What a minibinder needs on the face of a small chitin-binding domain

The surface in question is one face of a compact, cysteine-rich domain. Its middle is greasy, built from phenylalanines and aliphatic side chains, and around that sit glycines, asparagines, a histidine and charged groups of both signs. The target is a chitin-binding type-2 domain-containing protein from Onchocercidae, and the sequence shown may be just one domain of it. The binder is a 90-residue minibinder that lays strands and a helix across this face.

Target sequence: MDGHTAMVLKSISDQECPEPNGLFPHPTDCHLFIFCGNSNAYVKQCPANTFFNDAIKVCDHMTNAPDTCK
Starting binder sequence: PIRVWRGKTENYLIMFILEPKTLMKITYDKKVKKLIIVLIEEEEGVPIGEGMEEYLDEVAKKLGMEKEEVSEEELKEKIEEFIEEIKEEQ

Predicted structure:
Amino acid sequence: MDGHTAMVLKSISDQECPEPNGLFPHPTDCHLFIFCGNSNAYVKQCPANTFFNDAIKVCDHMTNAPDTCK
Amino acid sequence: PIRVWRGKTENYLIMFILEPKTLMKITYDKKVKKLIIVLIEEEEGVPIGEGMEEYLDEVAKKLGMEKEEVSEEELKEKIEEFIEEIKEEQ
């Protein structure tokens, strides 16, 4: 019953990679982004008070965030 | 070899640094005057490797960034230049 937490934290996310390699927006959280390598995904978090700005592929300060990003 | 992309837009100074196992992204937001550093390390099953450079080349093309291949000593110089440019923007 317990003991799945460590295995769930094994790096590879169930998120889909739009391309085999790259950095992509997280589908539900603007403060996260998806790091893809060899079609495997790892979810990364932008620093505090930043969001993933997909137009420039960087974590960007919240003052530039769209209204859909809280 | 170390790959560096460096660019400047109206609102940002941007540098990508790609090493064999890591990608560092350094962004200075000129409007709010904040420096943002993101380090991405290769993960088991999620390599940075060969495809990340090709991906970054396409990003750089869209953003008008310049690419260089540098040694470790040259990397330090490039970072120092970028920091000095940030200071001038303040």

In the starting model, the binder's Ile40 sits on the target's Leu23, Phe33 and Phe35, while Met52 and Tyr55 on its first helix cover the stretch from Asn21 to Phe24. Its strands run over the target's Ile56 to Asp60, with Ile36 and Val38 both against Cys59. The loop from Gly45 to Ile48 lies near Phe35 to Tyr42. Two charge details stand out: the binder's Lys25 is close to the target's Lys57, and its Asp29 is close to Asp60.

The structures are models and the effects on binding are computed from them; nothing here was measured. Each trial changed the incumbent, meaning the best design so far, and a substitution was carried forward only if it came out ahead.

Trial 1 was K25L, on the binder's third strand. Lys25 packed against the target's Leu23, and its side chain hydrogen-bonded to the backbone of Lys57. Computed binding went up, so Leu25 joined the incumbent. The new side chain made only light contact with Leu23 and Lys57, and the hydrogen bond was gone. A likely reason is charge: leucine removes a positive group from beside the target's own lysine.

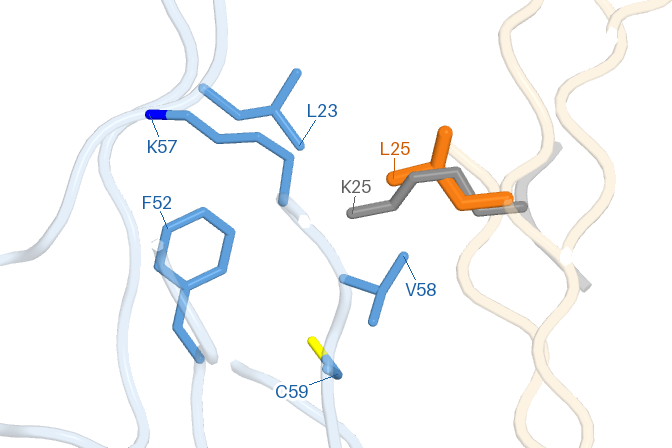
Close-up of K25L, with the old side chain in gray, the new one in orange and the target's Leu23, Phe52, Lys57, Val58 and Cys59 in blue. These views use one predicted model apiece and draw its polar contacts as dashes; the text counts only contacts that most of the models share.

Trial 2 was Y55D, on the first helix. The binder's Tyr55 lay against the target's Asn21, Gly22, Phe24 and Lys57, and its side chain hydrogen-bonded to Lys57 and to the backbone of Leu23. The variant was predicted to bind far more weakly, and the incumbent kept its tyrosine. Asp55 touched only Gly22. Aspartate is small and charged, so it probably could not replace the broad aromatic contact, and its negative charge near Lys57 did not make up the loss.

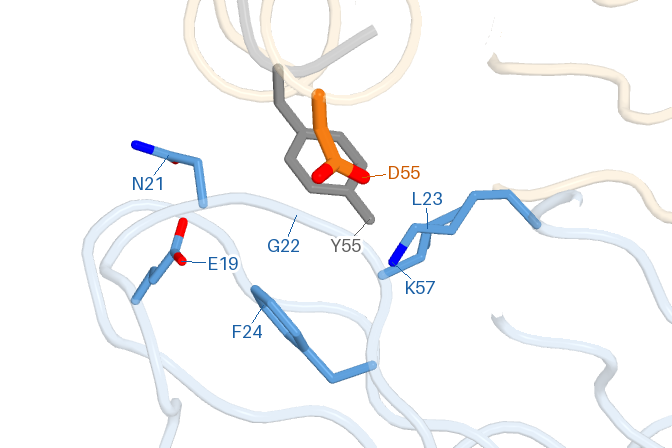
Close-up of Y55D, with the target's Glu19, Asn21, Gly22, Leu23, Phe24 and Lys57 drawn.

Trial 3 was P47S, in the loop before the helix, where the binder's Pro47 rested on the target's Asn38. In the prediction it came out level with the incumbent, which stayed unchanged. Ser47 hydrogen-bonded to Asn38 instead of packing on it. One polar contact seems to have been a fair exchange for one nonpolar contact.

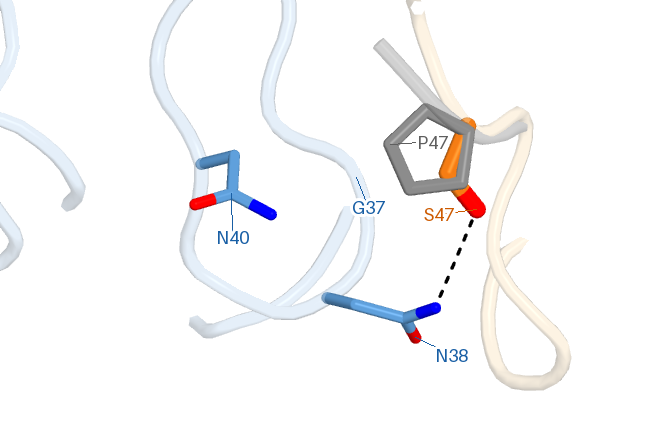
Close-up of P47S, with the target's Gly37, Asn38 and Asn40 drawn.

Trial 4 was K31Y, in a loop at the edge of the interface. The binder's Lys31 had no lasting contact with the target. Predicted binding was essentially unchanged, and Lys31 remained. Tyr31 found no lasting contact either, so the larger aromatic ring had nothing to work with, which fits the flat result.

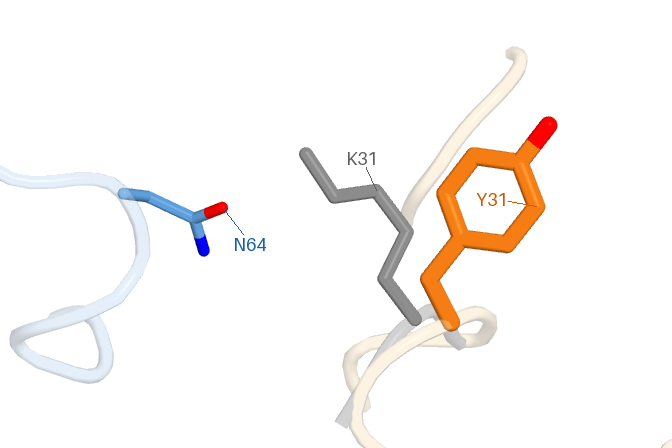
Close-up of K31Y, with the target's Asn64 drawn.

Trial 5 was I36V, on the fourth strand. The binder's Ile36 packed against the target's Thr50, Cys59, Asp60 and His61. The variant ranked about even with the incumbent, which kept isoleucine. Val36 still covered Thr50 and Cys59 but no longer reached Asp60 or His61. Valine is one carbon shorter and just as nonpolar, so the core of the contact probably survived.

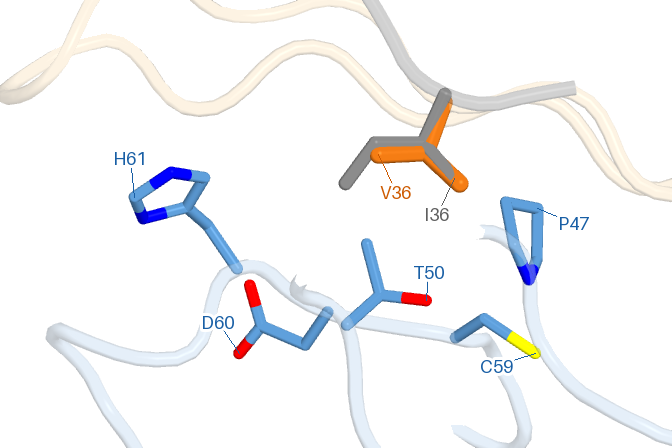
Close-up of I36V, with the target's Pro47, Thr50, Cys59, Asp60 and His61 drawn.

Trial 6 was V46D, in the same loop as Pro47. The binder's Val46 leaned on the target's Phe35 and Tyr42. Computed binding barely moved, and the valine stayed in the incumbent. Asp46 let go of Phe35 but packed on Asn40 and Tyr42 and hydrogen-bonded to both. Those polar partners may have offset the lost nonpolar contact.

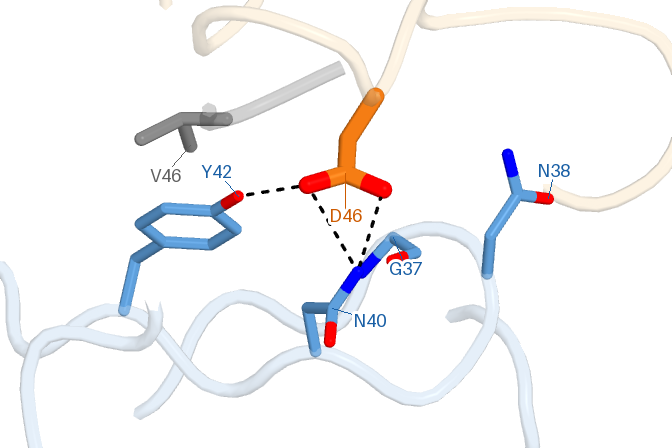
Close-up of V46D, with the old binder laid onto the new pose and the target's Gly37, Asn38, Asn40 and Tyr42 drawn.

Trial 7 was P47A, back at the proline that rested on the target's Asn38. The prediction again put variant and incumbent side by side, and Pro47 was retained. Ala47 lost the Asn38 contact and only grazed Phe35 and Gly37. Serine and alanine both matched proline here, which suggests that this side chain contributes little to the computed result.

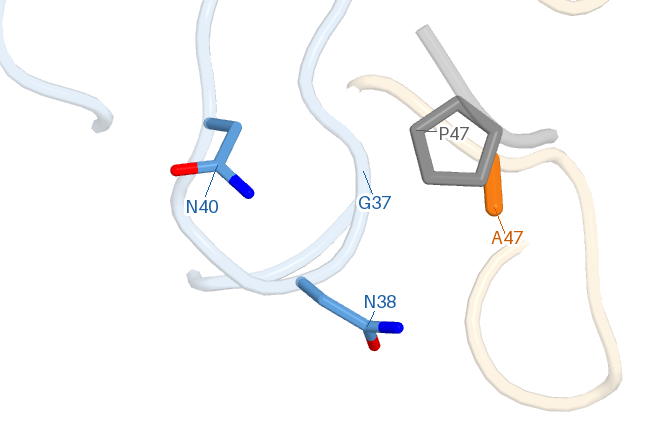
Close-up of P47A, with the target's Gly37, Asn38 and Asn40 drawn.

Trial 8 was D29S, on the third strand. The binder's Asp29 hydrogen-bonded to the target's Asn64 but also sat near Asp60, which carries the same negative charge. The serine version was predicted to bind more tightly and became the new incumbent. Ser29 kept the hydrogen bond to Asn64. The gain plausibly comes from removing the repulsion between two acidic groups while leaving the useful polar contact in place.

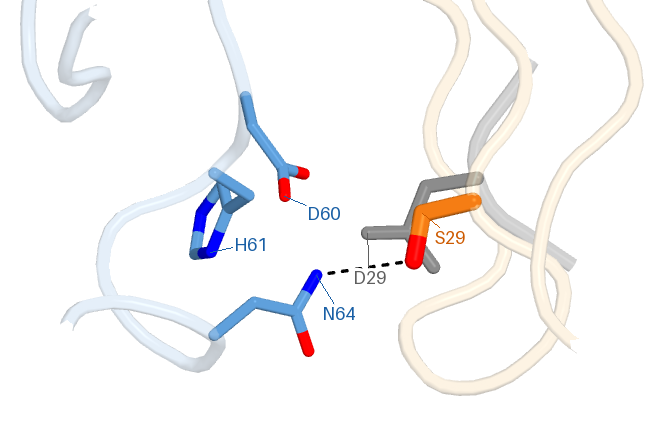
Close-up of D29S, with the target's Asp60, His61 and Asn64 drawn.

Trial 9 was K31E, a charge reversal at the edge loop, where the binder's Lys31 had only a glancing contact with the target's Asn64. It ranked no higher or lower than the incumbent in any meaningful way, so Lys31 stayed. Glu31 grazed Asn64 in the same manner. With so little contact, the sign of the charge appears to matter little, in line with the earlier tyrosine at this position.

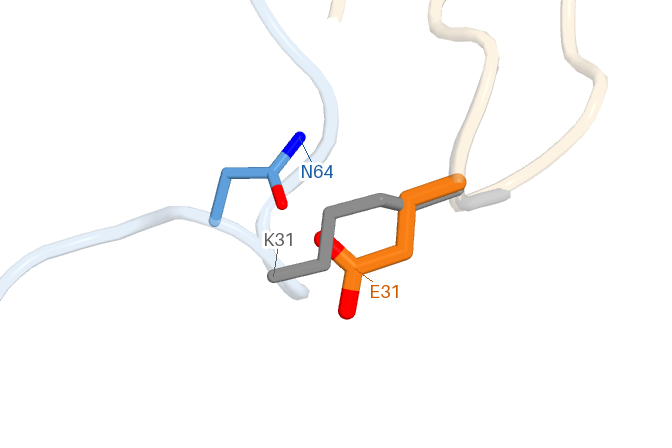
Close-up of K31E, with the target's Asn64 drawn.

Trial 10 was I36R, at the fourth-strand isoleucine that packed on the target's Thr50, Cys59, Asp60 and His61. This one fell far behind in the prediction, and Ile36 was kept. Arg36 held on to Thr50 alone. A long, charged side chain is a poor substitute for a compact nonpolar one, and the nearby Asp60 did not rescue it. Valine had lost contacts here too, but it stayed nonpolar and kept Cys59.

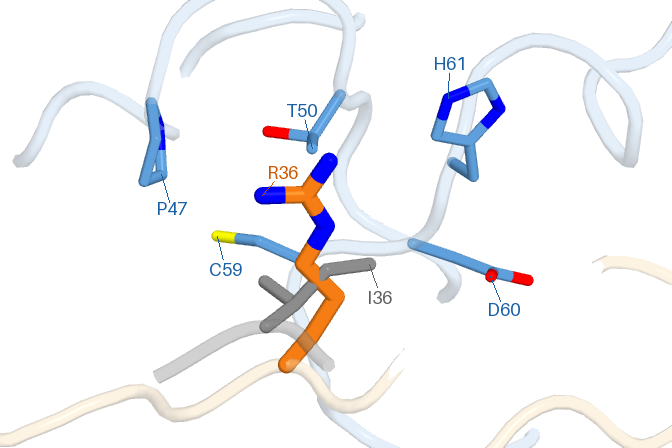
Close-up of I36R, with the target's Pro47, Thr50, Cys59, Asp60 and His61 drawn.

Trial 11 was L63A, toward the far end of the first helix, where the binder's Leu63 packed on the target's Ile56. Predicted binding was neither stronger nor weaker to any real degree, and the leucine stayed. Ala63 is too short to keep a lasting contact with the target. Losing a single nonpolar contact at this spot seems to cost little.

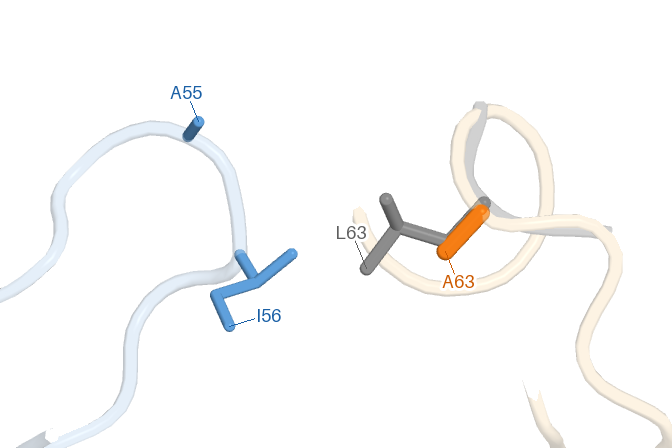
Close-up of L63A, with the target's Ala55 and Ile56 drawn.

Trial 12 was V46T, at the loop valine, which in the current incumbent packed on the target's Tyr42. The two designs tied in the prediction, and Val46 was retained. Thr46 touched Phe35, Tyr42 and Lys44, and also hydrogen-bonded to Lys44. Extra contacts did not bring a better result. Since aspartate was neutral here as well, the position looks tolerant of both polar and nonpolar side chains.

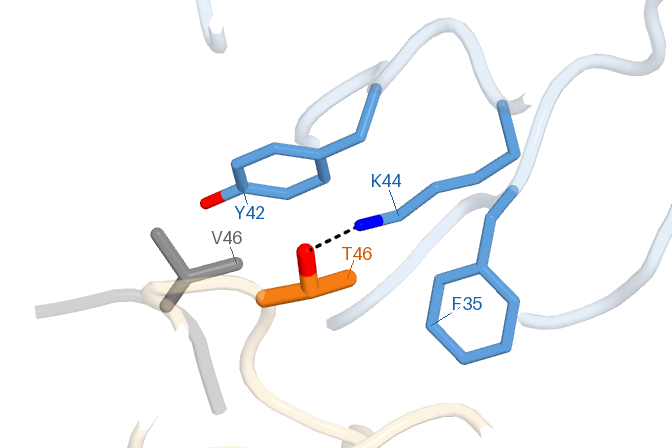
Close-up of V46T, with the target's Phe35, Tyr42 and Lys44 drawn.

Trial 13 was L25V, at the position that had become leucine in the first trial and now packed on the target's Leu23. Computed binding stayed where it was, and so did Leu25. Val25 packed on Val58 rather than Leu23. Both side chains are aliphatic and uncharged, and either one can apparently find a nonpolar neighbor.

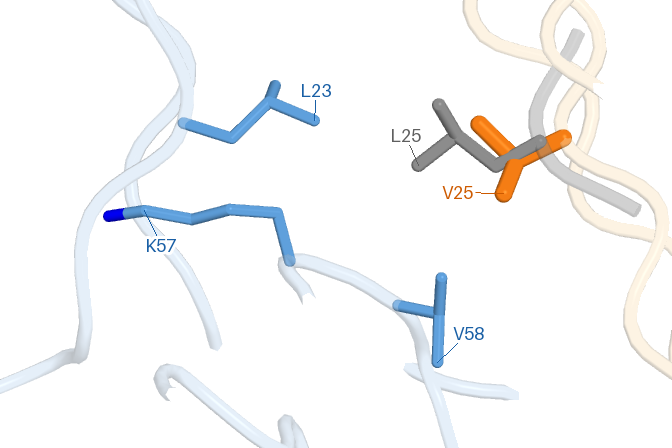
Close-up of L25V, with the target's Leu23, Lys57 and Val58 drawn.

Trial 14 was L63V, at the helix leucine resting on the target's Ile56. The outcome was a near tie, leaving the incumbent as it was. Val63 kept the Ile56 contact. As alanine had also been neutral, the size of this side chain does not seem critical.

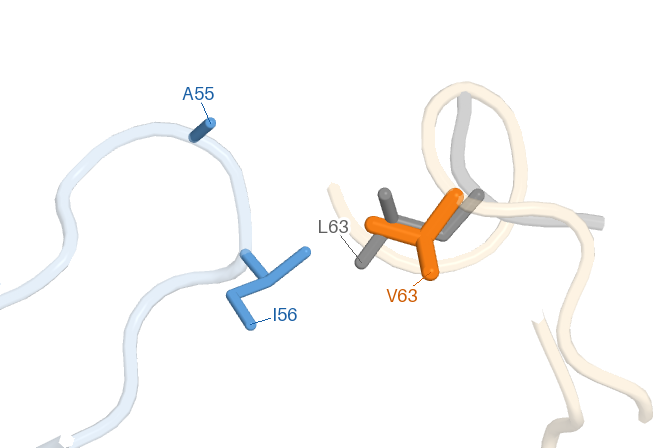
Close-up of L63V, with the target's Ala55 and Ile56 drawn.

Trial 15 was V32K, in the loop after the third strand, where the binder's Val32 packed on the target's His61 and Thr63. The lysine version came out behind in the prediction, plainly though not drastically, and Val32 stayed. Lys32 still packed on the same two residues, while nearby Ser29 lost its hydrogen bond to Asn64 and Tyr12 gained one. The contacts explain little of the drop; placing a charge where a nonpolar side chain had packed is one possible cause.

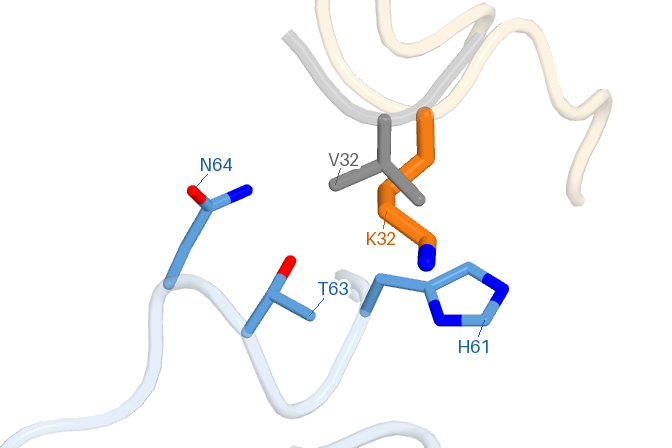
Close-up of V32K, with the target's His61, Thr63 and Asn64 drawn.

Trial 16 was E50Q, in the loop leading into the helix. The binder's Glu50 only brushed the target's Asn38. Predicted binding did not shift noticeably, and the glutamate was kept. Gln50 had no lasting contact. Removing a charge that had no close partner would be expected to change little.

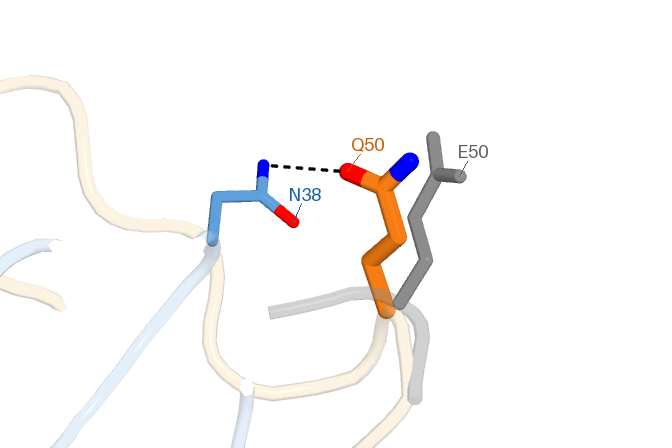
Close-up of E50Q, with the target's Asn38 drawn.

Trial 17 was T27S, on the third strand between positions 25 and 29. The binder's Thr27 packed on the target's Val58. The serine version ranked higher and replaced the incumbent. Ser27 packed on Val58 just as threonine had, so the contacts do not explain the gain. Serine is the smaller of the two and may simply fit more easily, but that is a guess.

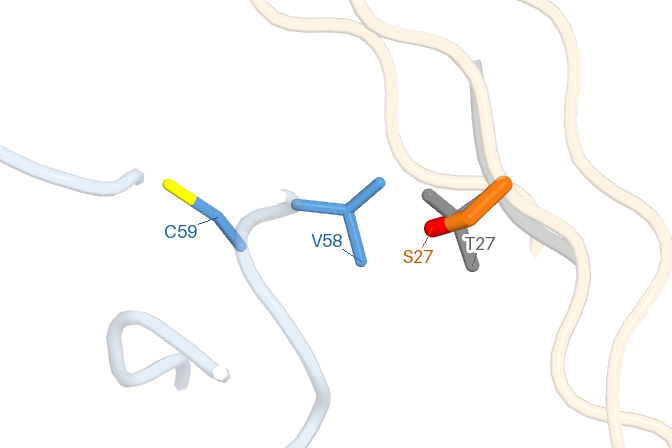
Close-up of T27S, with the target's Val58 and Cys59 drawn.

That last incumbent is the best design overall. It carries K25L/T27S/D29S, all on the third strand, and its computed binding is far stronger than the starting design's.

Final binder sequence: PIRVWRGKTENYLIMFILEPKTLMLISYSKKVKKLIIVLIEEEEGVPIGEGMEEYLDEVAKKLGMEKEEVSEEELKEKIEEFIEEIKEEQ

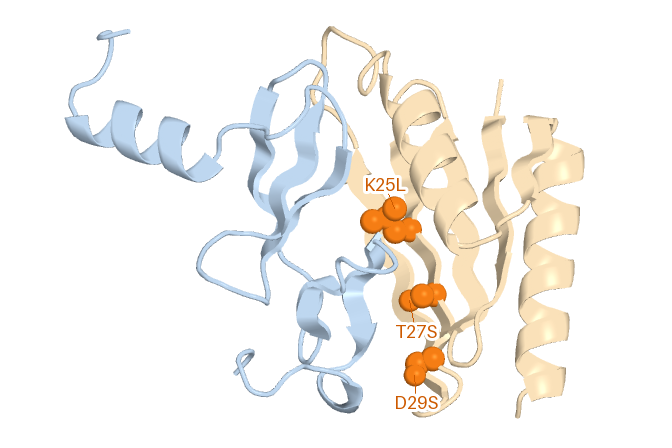
The whole final complex, with the target in pale blue, the binder in pale orange and the side chains that differ from the start as orange spheres.

What does this target want from a binder? The predictions favor a nonpolar strand surface against Thr50 and Cys59. Position 36 should be isoleucine or valine; arginine was heavily penalized. Position 32, facing His61 and Thr63, did better with valine than with lysine. Position 55 calls for a side chain that can cover Asn21, Gly22 and Phe24 and also hydrogen-bond near Leu23 and Lys57. Tyrosine does this, and aspartate failed badly, though no other aromatic was tried.

The third strand rewards attention to charge. Near Lys57, position 25 favors an uncharged aliphatic such as leucine or valine over lysine. Near Asp60 and Asn64, position 29 favors a small, neutral, polar side chain over an acid. At position 27, over Val58, serine was preferred to threonine, for reasons the contacts leave open.

Other places are forgiving. Position 63 took leucine, valine or alanine, and positions 31, 46, 47 and 50 accepted every substitution tried with little predicted effect, so they are natural places to adjust other properties. Tyr12, Val38, Ile40 and Met52 also make substantial modelled contacts, but they were never varied, so their importance is inferred from position alone. The main things to avoid are matching charges beside Lys57 or Asp60, and charged side chains in place of the nonpolar ones at positions 32 and 36.